# Shaping a minibinder against a SiaC family protein

The target is a SiaC family regulatory phosphoprotein domain-containing protein from Microscilla, possibly just one domain of it. The site consists mainly of beta strands and neighboring loops.

Target sequence: MDDLRMKDKEGKSYILFNRHTNLFEIYGEDSEHITAFYQQVKDWLEAYIQVSHKPISVNLQFLQYHSSSYAALLQILQLFNDLYTNKKILIMINWFINCSDMKTMKDVKTIKSKVGVLPLNILKVDKA

The binder has 63 residues, forming two helices joined by a loop.

Starting sequence: MSEEEEIEEEIEKEAKILNRMFRRKYMGFVKKNSKPSGGDEEVLENEFKKFRKDIKKFLREKR

The two are predicted to dock like this:
Amino acid sequence: MDDLRMKDKEGKSYILFNRHTNLFEIYGEDSEHITAFYQQVKDWLEAYIQVSHKPISVNLQFLQYHSSSYAALLQILQLFNDLYTNKKILIMINWFINCSDMKTMKDVKTIKSKVGVLPLNILKVDKA
Amino acid sequence: MSEEEEIEEEIEKEAKILNRMFRRKYMGFVKKNSKPSGGDEEVLENEFKKFRKDIKKFLREKR
Repeated sequence: MDDLRMKDKEGKSYILFNRHTNLFEIYGEDSEHITAFYQQVKDWLEAYIQVSHKPISVNLQFLQYHSSSYAALLQILQLFNDLYTNKKILIMINWFINCSDMKTMKDVKTIKSKVGVLPLNILKVDKA
Repeated sequence: MSEEEEIEEEIEKEAKILNRMFRRKYMGFVKKNSKPSGGDEEVLENEFKKFRKDIKKFLREKR
């Protein structure tokens, strides 16, 4: 099966999974359109675990986070939590957040508390 | 050396390898998209020390 490569119609959100590095990337200028990706991610992950149980790294970063994306991002991260807890696949999530964005930080901390024991790091970064 | 000690040494070795692998992928993403803030090296080190413990727990449960 091929790498996962998704881009929204406006070219502002991307999801990439490289099968050789087992790196799952969720990133872009804007998180608003991430809601459209959930079912494809779910279907792709369900197929992938039939052929691989290798560890997965997940990195998330958006220049602009929208609170309207909260539910979709939580659902996507619950997919990874299910893999970690129920399918015994080692997974680490790194979520990169602008140091000055306290509103996003509140949402991300709430999401982290809801995804159970999934290793999820909230990492503060400076944007150029 | 007991079988239990041998198993624990194997888990520790594997956890170290996996932890290093995850750290490389983190550093690759940071270089690609942004730089961490100036104080983040200590935070990063502590997070990956904690993650090594998570990996060891995961490996014990999988056995």

All structures and binding outcomes here are computed predictions, not measurements. Each design is built from and compared with the best so far, called the working design. Substitutions always refer to the binder.

## Positions along both helices

The starting design has no reliable placement on the target, so its residues have no assignable contacts. Does predicted binding survive F51W and I55M, both in the second helix? No, it weakens. The binder remains unplaced, leaving no contacts to explain why.

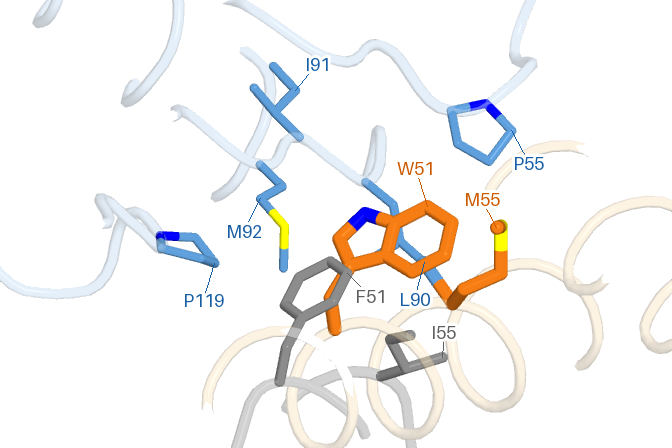
F51W and I55M near target P55, L90, M92 and P119, with old side chains gray, new ones orange and target residues blue. Each close-up shows one of several predicted models, with close polar atoms joined by dashes; a bond that most other predictions lack is treated as absent in the text.

Do F22L in the first helix and S37H in the loop weaken the predicted interaction? Yes. The placement is still uncertain, and the effects of the smaller hydrophobic residue and the bulkier loop residue cannot be separated.

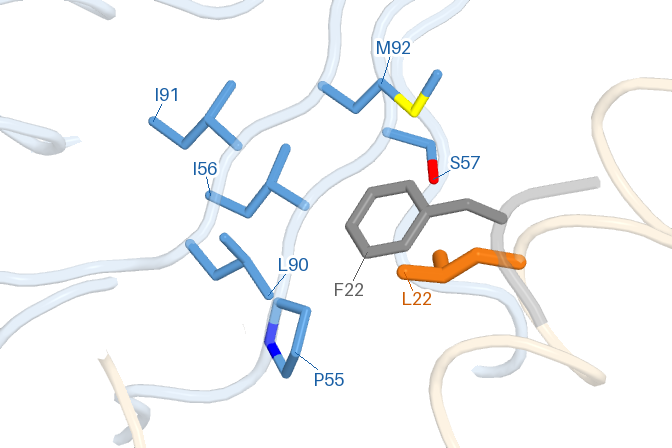
F22L near target P55, S57, L90 and M92.

K32D reverses a charge in the first helix, and I55K adds one in the second. Is this design predicted to bind better or worse? Worse. Again no dependable complex emerges, so the starting sequence remains the working design.

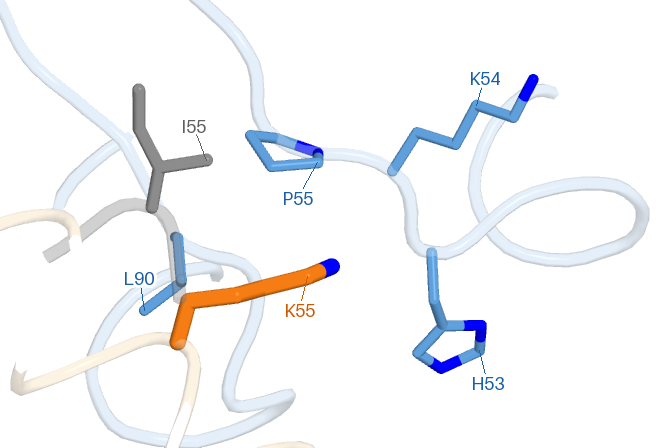
I55K near target H53, K54, P55 and L90, with the old binder overlaid on the new pose.

K32R keeps the positive charge of that unplaced lysine. Should it go into an affinity-maturation round? Yes, predicted binding improves greatly, and this becomes the working design. The binder now has a defined position, with R32 forming a salt bridge to target E25. Arginine's broad guanidinium group probably holds the carboxylate better than lysine can.

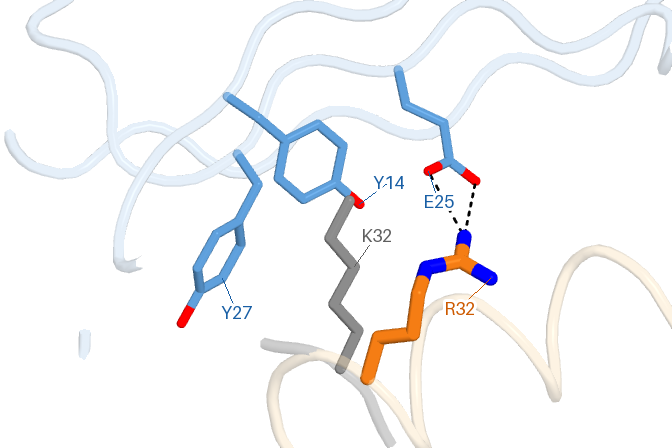
K32R with target Y14, E25 and Y27.

## The first helix and its neighbors

R32I replaces that bridging arginine, while D40R replaces a second-helix aspartate hydrogen-bonded to the backbone of target K124. Would skipping this design mean missing a better binder? No, predicted binding declines sharply. The binder shifts: I32 lies against target G28, Q61, F62 and L63, and R40 finds no lasting partner. Both polar links are gone, and either loss could be responsible.

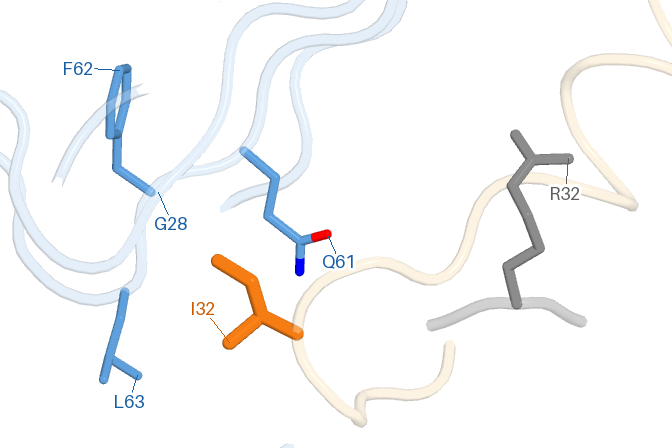
R32I with target G28, Q61, F62 and L63, with the old binder overlaid on the new pose.

Binder Y26, in the first helix, rests against target F96 and L123. Does modelled binding survive Y26I intact? No, it weakens greatly. Isoleucine reaches target N94 and F96 but not L123, and binder N33 loses its hydrogen bond to target Y14. A short, branched side chain probably cannot seat this helix as the ring does.

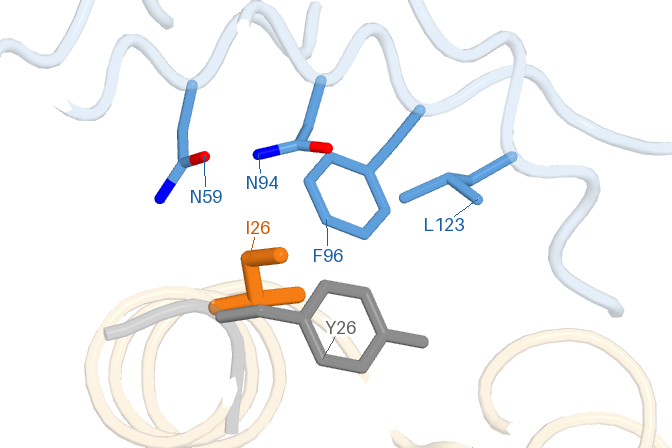
Y26I with target N59, N94, F96 and L123.

Binder F22 covers target P55, I56, S57, L90, I91 and M92, while binder I55 also meets L90. Do F22L and I55T weaken the predicted interaction? Yes, severely. The binder can no longer be placed reliably. Together the substitutions probably remove too much nonpolar surface from one patch, though their shares are unknown.

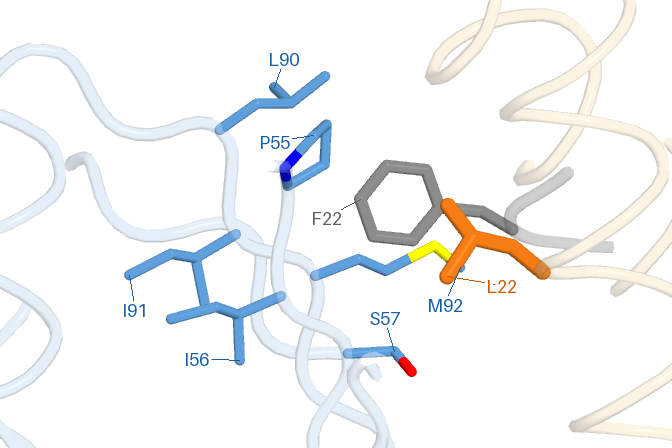
F22L with target P55, I56, S57, L90, I91 and M92.

## The second helix and the loop

In the second helix, binder E47 touches target N121, and binder F51 contacts target L90, M92 and P119. Is a design with E47T and F51N expected to bind better or worse? Better, and both enter the working design. T47 stays against N121, while N51 keeps only M92. The reduced contact does not explain the gain. Smaller side chains may let the helix settle more comfortably, but neither substitution is tested alone.

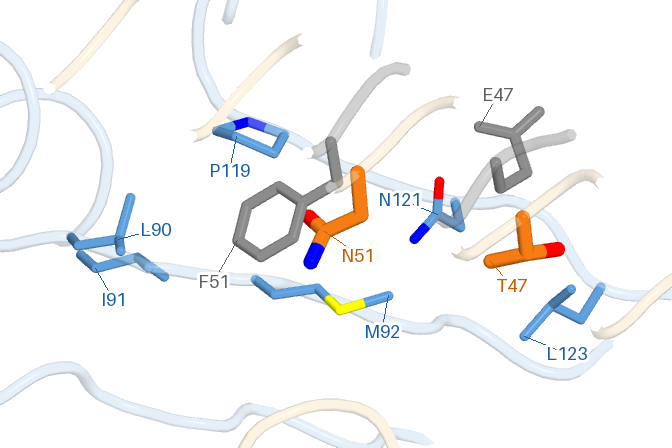
F51N and E47T with target L90, M92, P119, N121 and L123.

Binder S34 in the loop grazes target Q61, and binder G38, at the start of the second helix, brushes target D126. Do S34M and G38A belong in a maturation round? Yes, they raise predicted binding, and both join the working design. M34 lies against target F96, while A38 has no persistent contact. Binder D40 now hydrogen-bonds to the backbone of target D126, and binder Y26 leaves F96 and L123. Methionine may help by covering the aromatic ring, and alanine by steadying the helix.

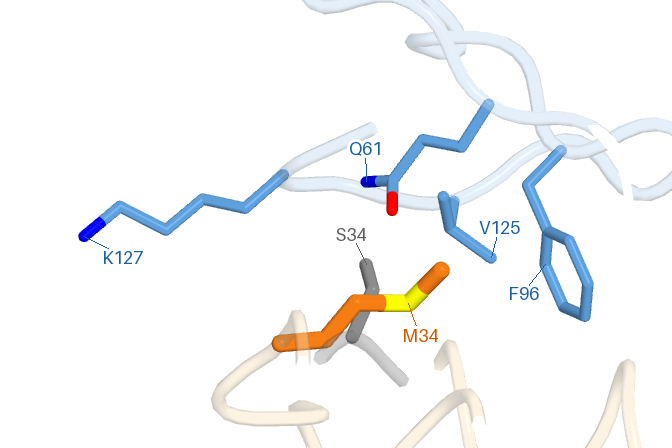
S34M with target Q61, F96, V125 and K127.

Binder I55 sits against target L90. Would leaving out I55F mean overlooking a stronger binder? No, predicted binding falls steeply. Phenylalanine reaches both L90 and M92, but binder L18 loses target P55. The ring may wedge the helices out of position, so touching more residues need not mean fitting better.

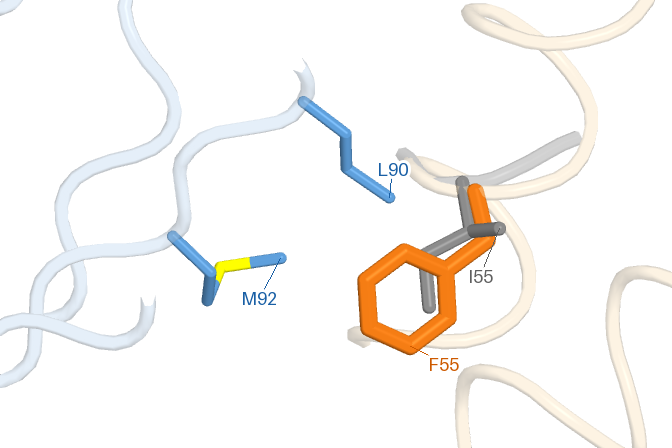
I55F with target L90 and M92.

Further along the second helix, binder F58 nestles against target Y84, K88, I89 and L90. Does predicted binding come through F58D intact? No, it weakens drastically. The complex loses its defined arrangement. Aspartate probably fails because it puts a small, water-seeking charge where a ring covered largely nonpolar surface, even with target K88 nearby.

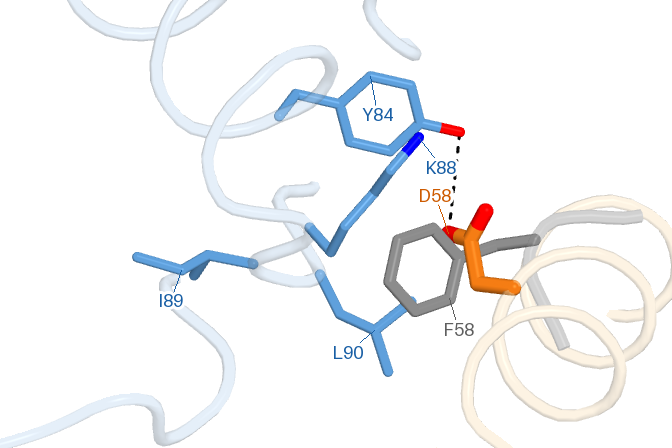
F58D with target Y84, K88, I89 and L90.

Also in the second helix, binder V43 contacts target L123, while binder N46 has no regular partner. Do V43L and N46E weaken the modelled interaction? Yes, by a large margin. L43 touches L123 and K124, and E46 remains free. Across the interface, binder L18 loses target P55 and binder K25 loses target L23. The longer leucine may tilt the binder, although the added charge could also contribute.

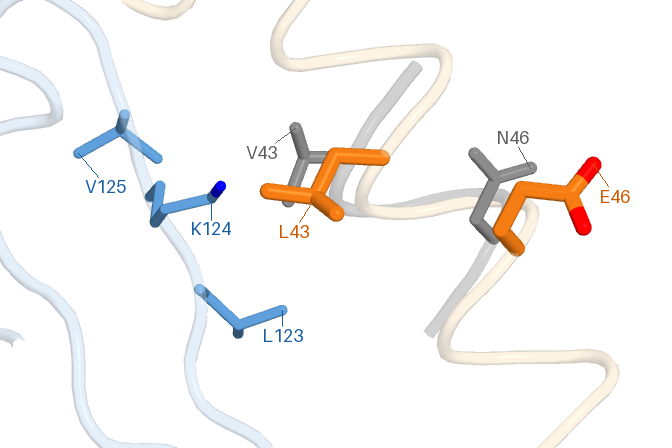
V43L and N46E with target L123, K124 and V125.

## Around the rim of the interface

Binder Y26 now rests against target N94, and binder K62, near the C-terminus, skims target K88. Should Y26G with K62L be expected to bind better or worse? Much worse. L62 makes fuller contact with K88, but G26 only brushes target N59, N94 and F96, and binder F29 loses target Y27. Glycine probably leaves a gap and loosens the helix, consistent with the earlier cost of removing this ring, though K62L may share the blame.

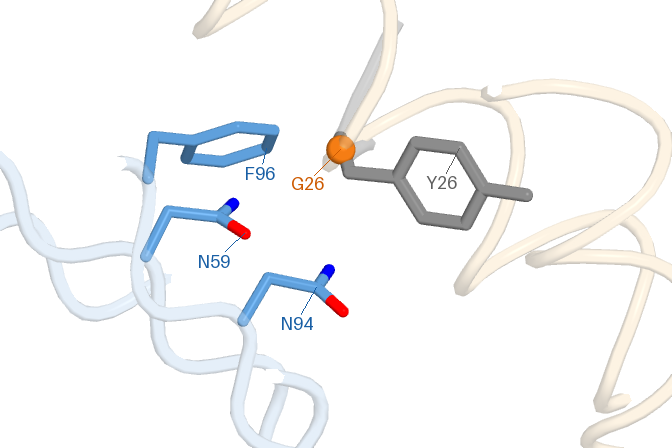
Y26G with target N59, N94 and F96.

Binder D40 lies against target V125 and D126, hydrogen-bonding to the D126 backbone despite the nearby like charge. Is D40N a candidate for maturation? No, it lowers predicted binding. N40 holds no stable contact, and binder V43 and T47 both lose target L123. The carboxylate is probably the better partner for that backbone, which seems to outweigh any repulsion.

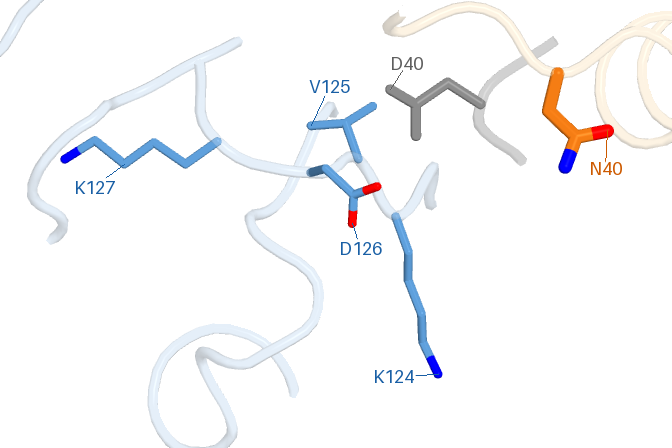
D40N with target K124, V125, D126 and K127.

Near the end of the first helix, binder V30 touches target F96, and binder N33 grazes target Q61. Would passing over V30A with N33H sacrifice a better binder? No, predicted binding is about the same, and the working design stands. A30 still meets F96, and H33 gains target Y27. These positions may be tolerant, or a loss and a gain may cancel.

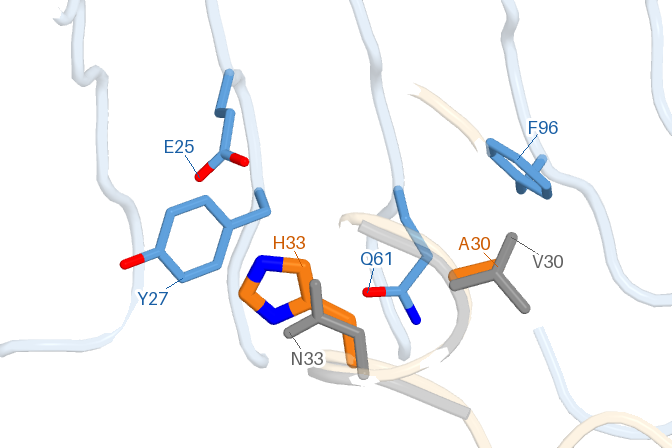
N33H and V30A with target E25, Y27, Q61 and F96.

Binder K25, in the first helix, hydrogen-bonds to the backbone of target T21 and lies against target L23 and S57. Does predicted binding survive K25Q intact? Yes, it is essentially unchanged, and the working design keeps lysine. Glutamine preserves those contacts and adds a hydrogen bond to S57. Reach and hydrogen bonding appear to matter more here than charge.

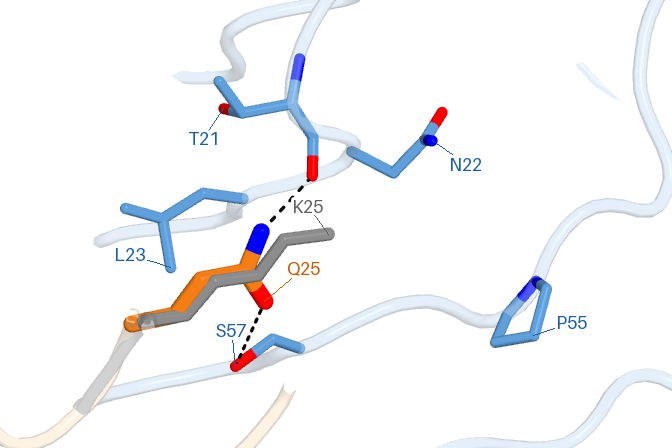
K25Q with target T21, L23 and S57.

## What the target asks of a binder

The best design carries K32R, S34M, G38A, E47T and F51N. It has a confidently modelled interface and is predicted to bind far better than the starting sequence.

Final sequence: MSEEEEIEEEIEKEAKILNRMFRRKYMGFVKRNMKPSAGDEEVLENTFKKNRKDIKKFLREKR

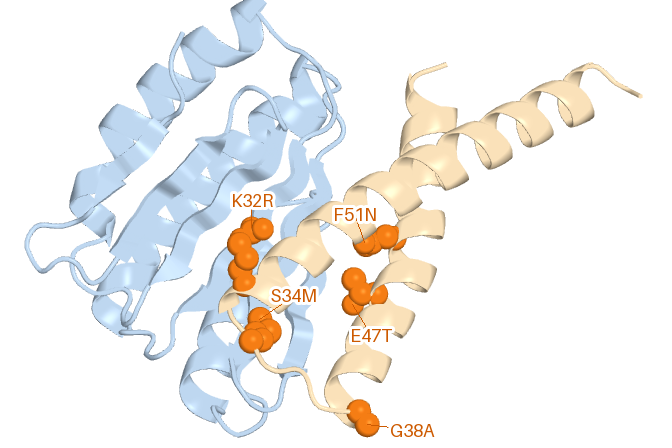
The final complex, with the target pale blue, the binder pale orange and side chains that differ from the start shown as orange spheres.

The predictions favor arginine at binder position 32, paired with target E25, and aspartate at 40, against the backbone of target D126. They favor a hydrophobic cluster of binder L18, F22, I55 and F58 around target L90, with rings at 22 and 58 and a moderately sized aliphatic side chain at 55.

On the strands, the favored arrangement keeps binder Y26 against target N94 and gathers binder F29, V30 and M34 around target F96. Compact binder V43 and T47 meet target L123, while binder K50 and N51 hydrogen-bond to target N121. The support for M34 with A38, and T47 with N51, comes only as pairs. Binder position 25 accepts lysine or glutamine, and 30 and 33 tolerate alanine and histidine together.

The predictions argue against shrinking binder Y26, replacing F58 with an acid, neutralizing D40 or enlarging I55 to a ring. Extra bulk at 43 is also suspect, and an added contact is no guarantee of a better fit.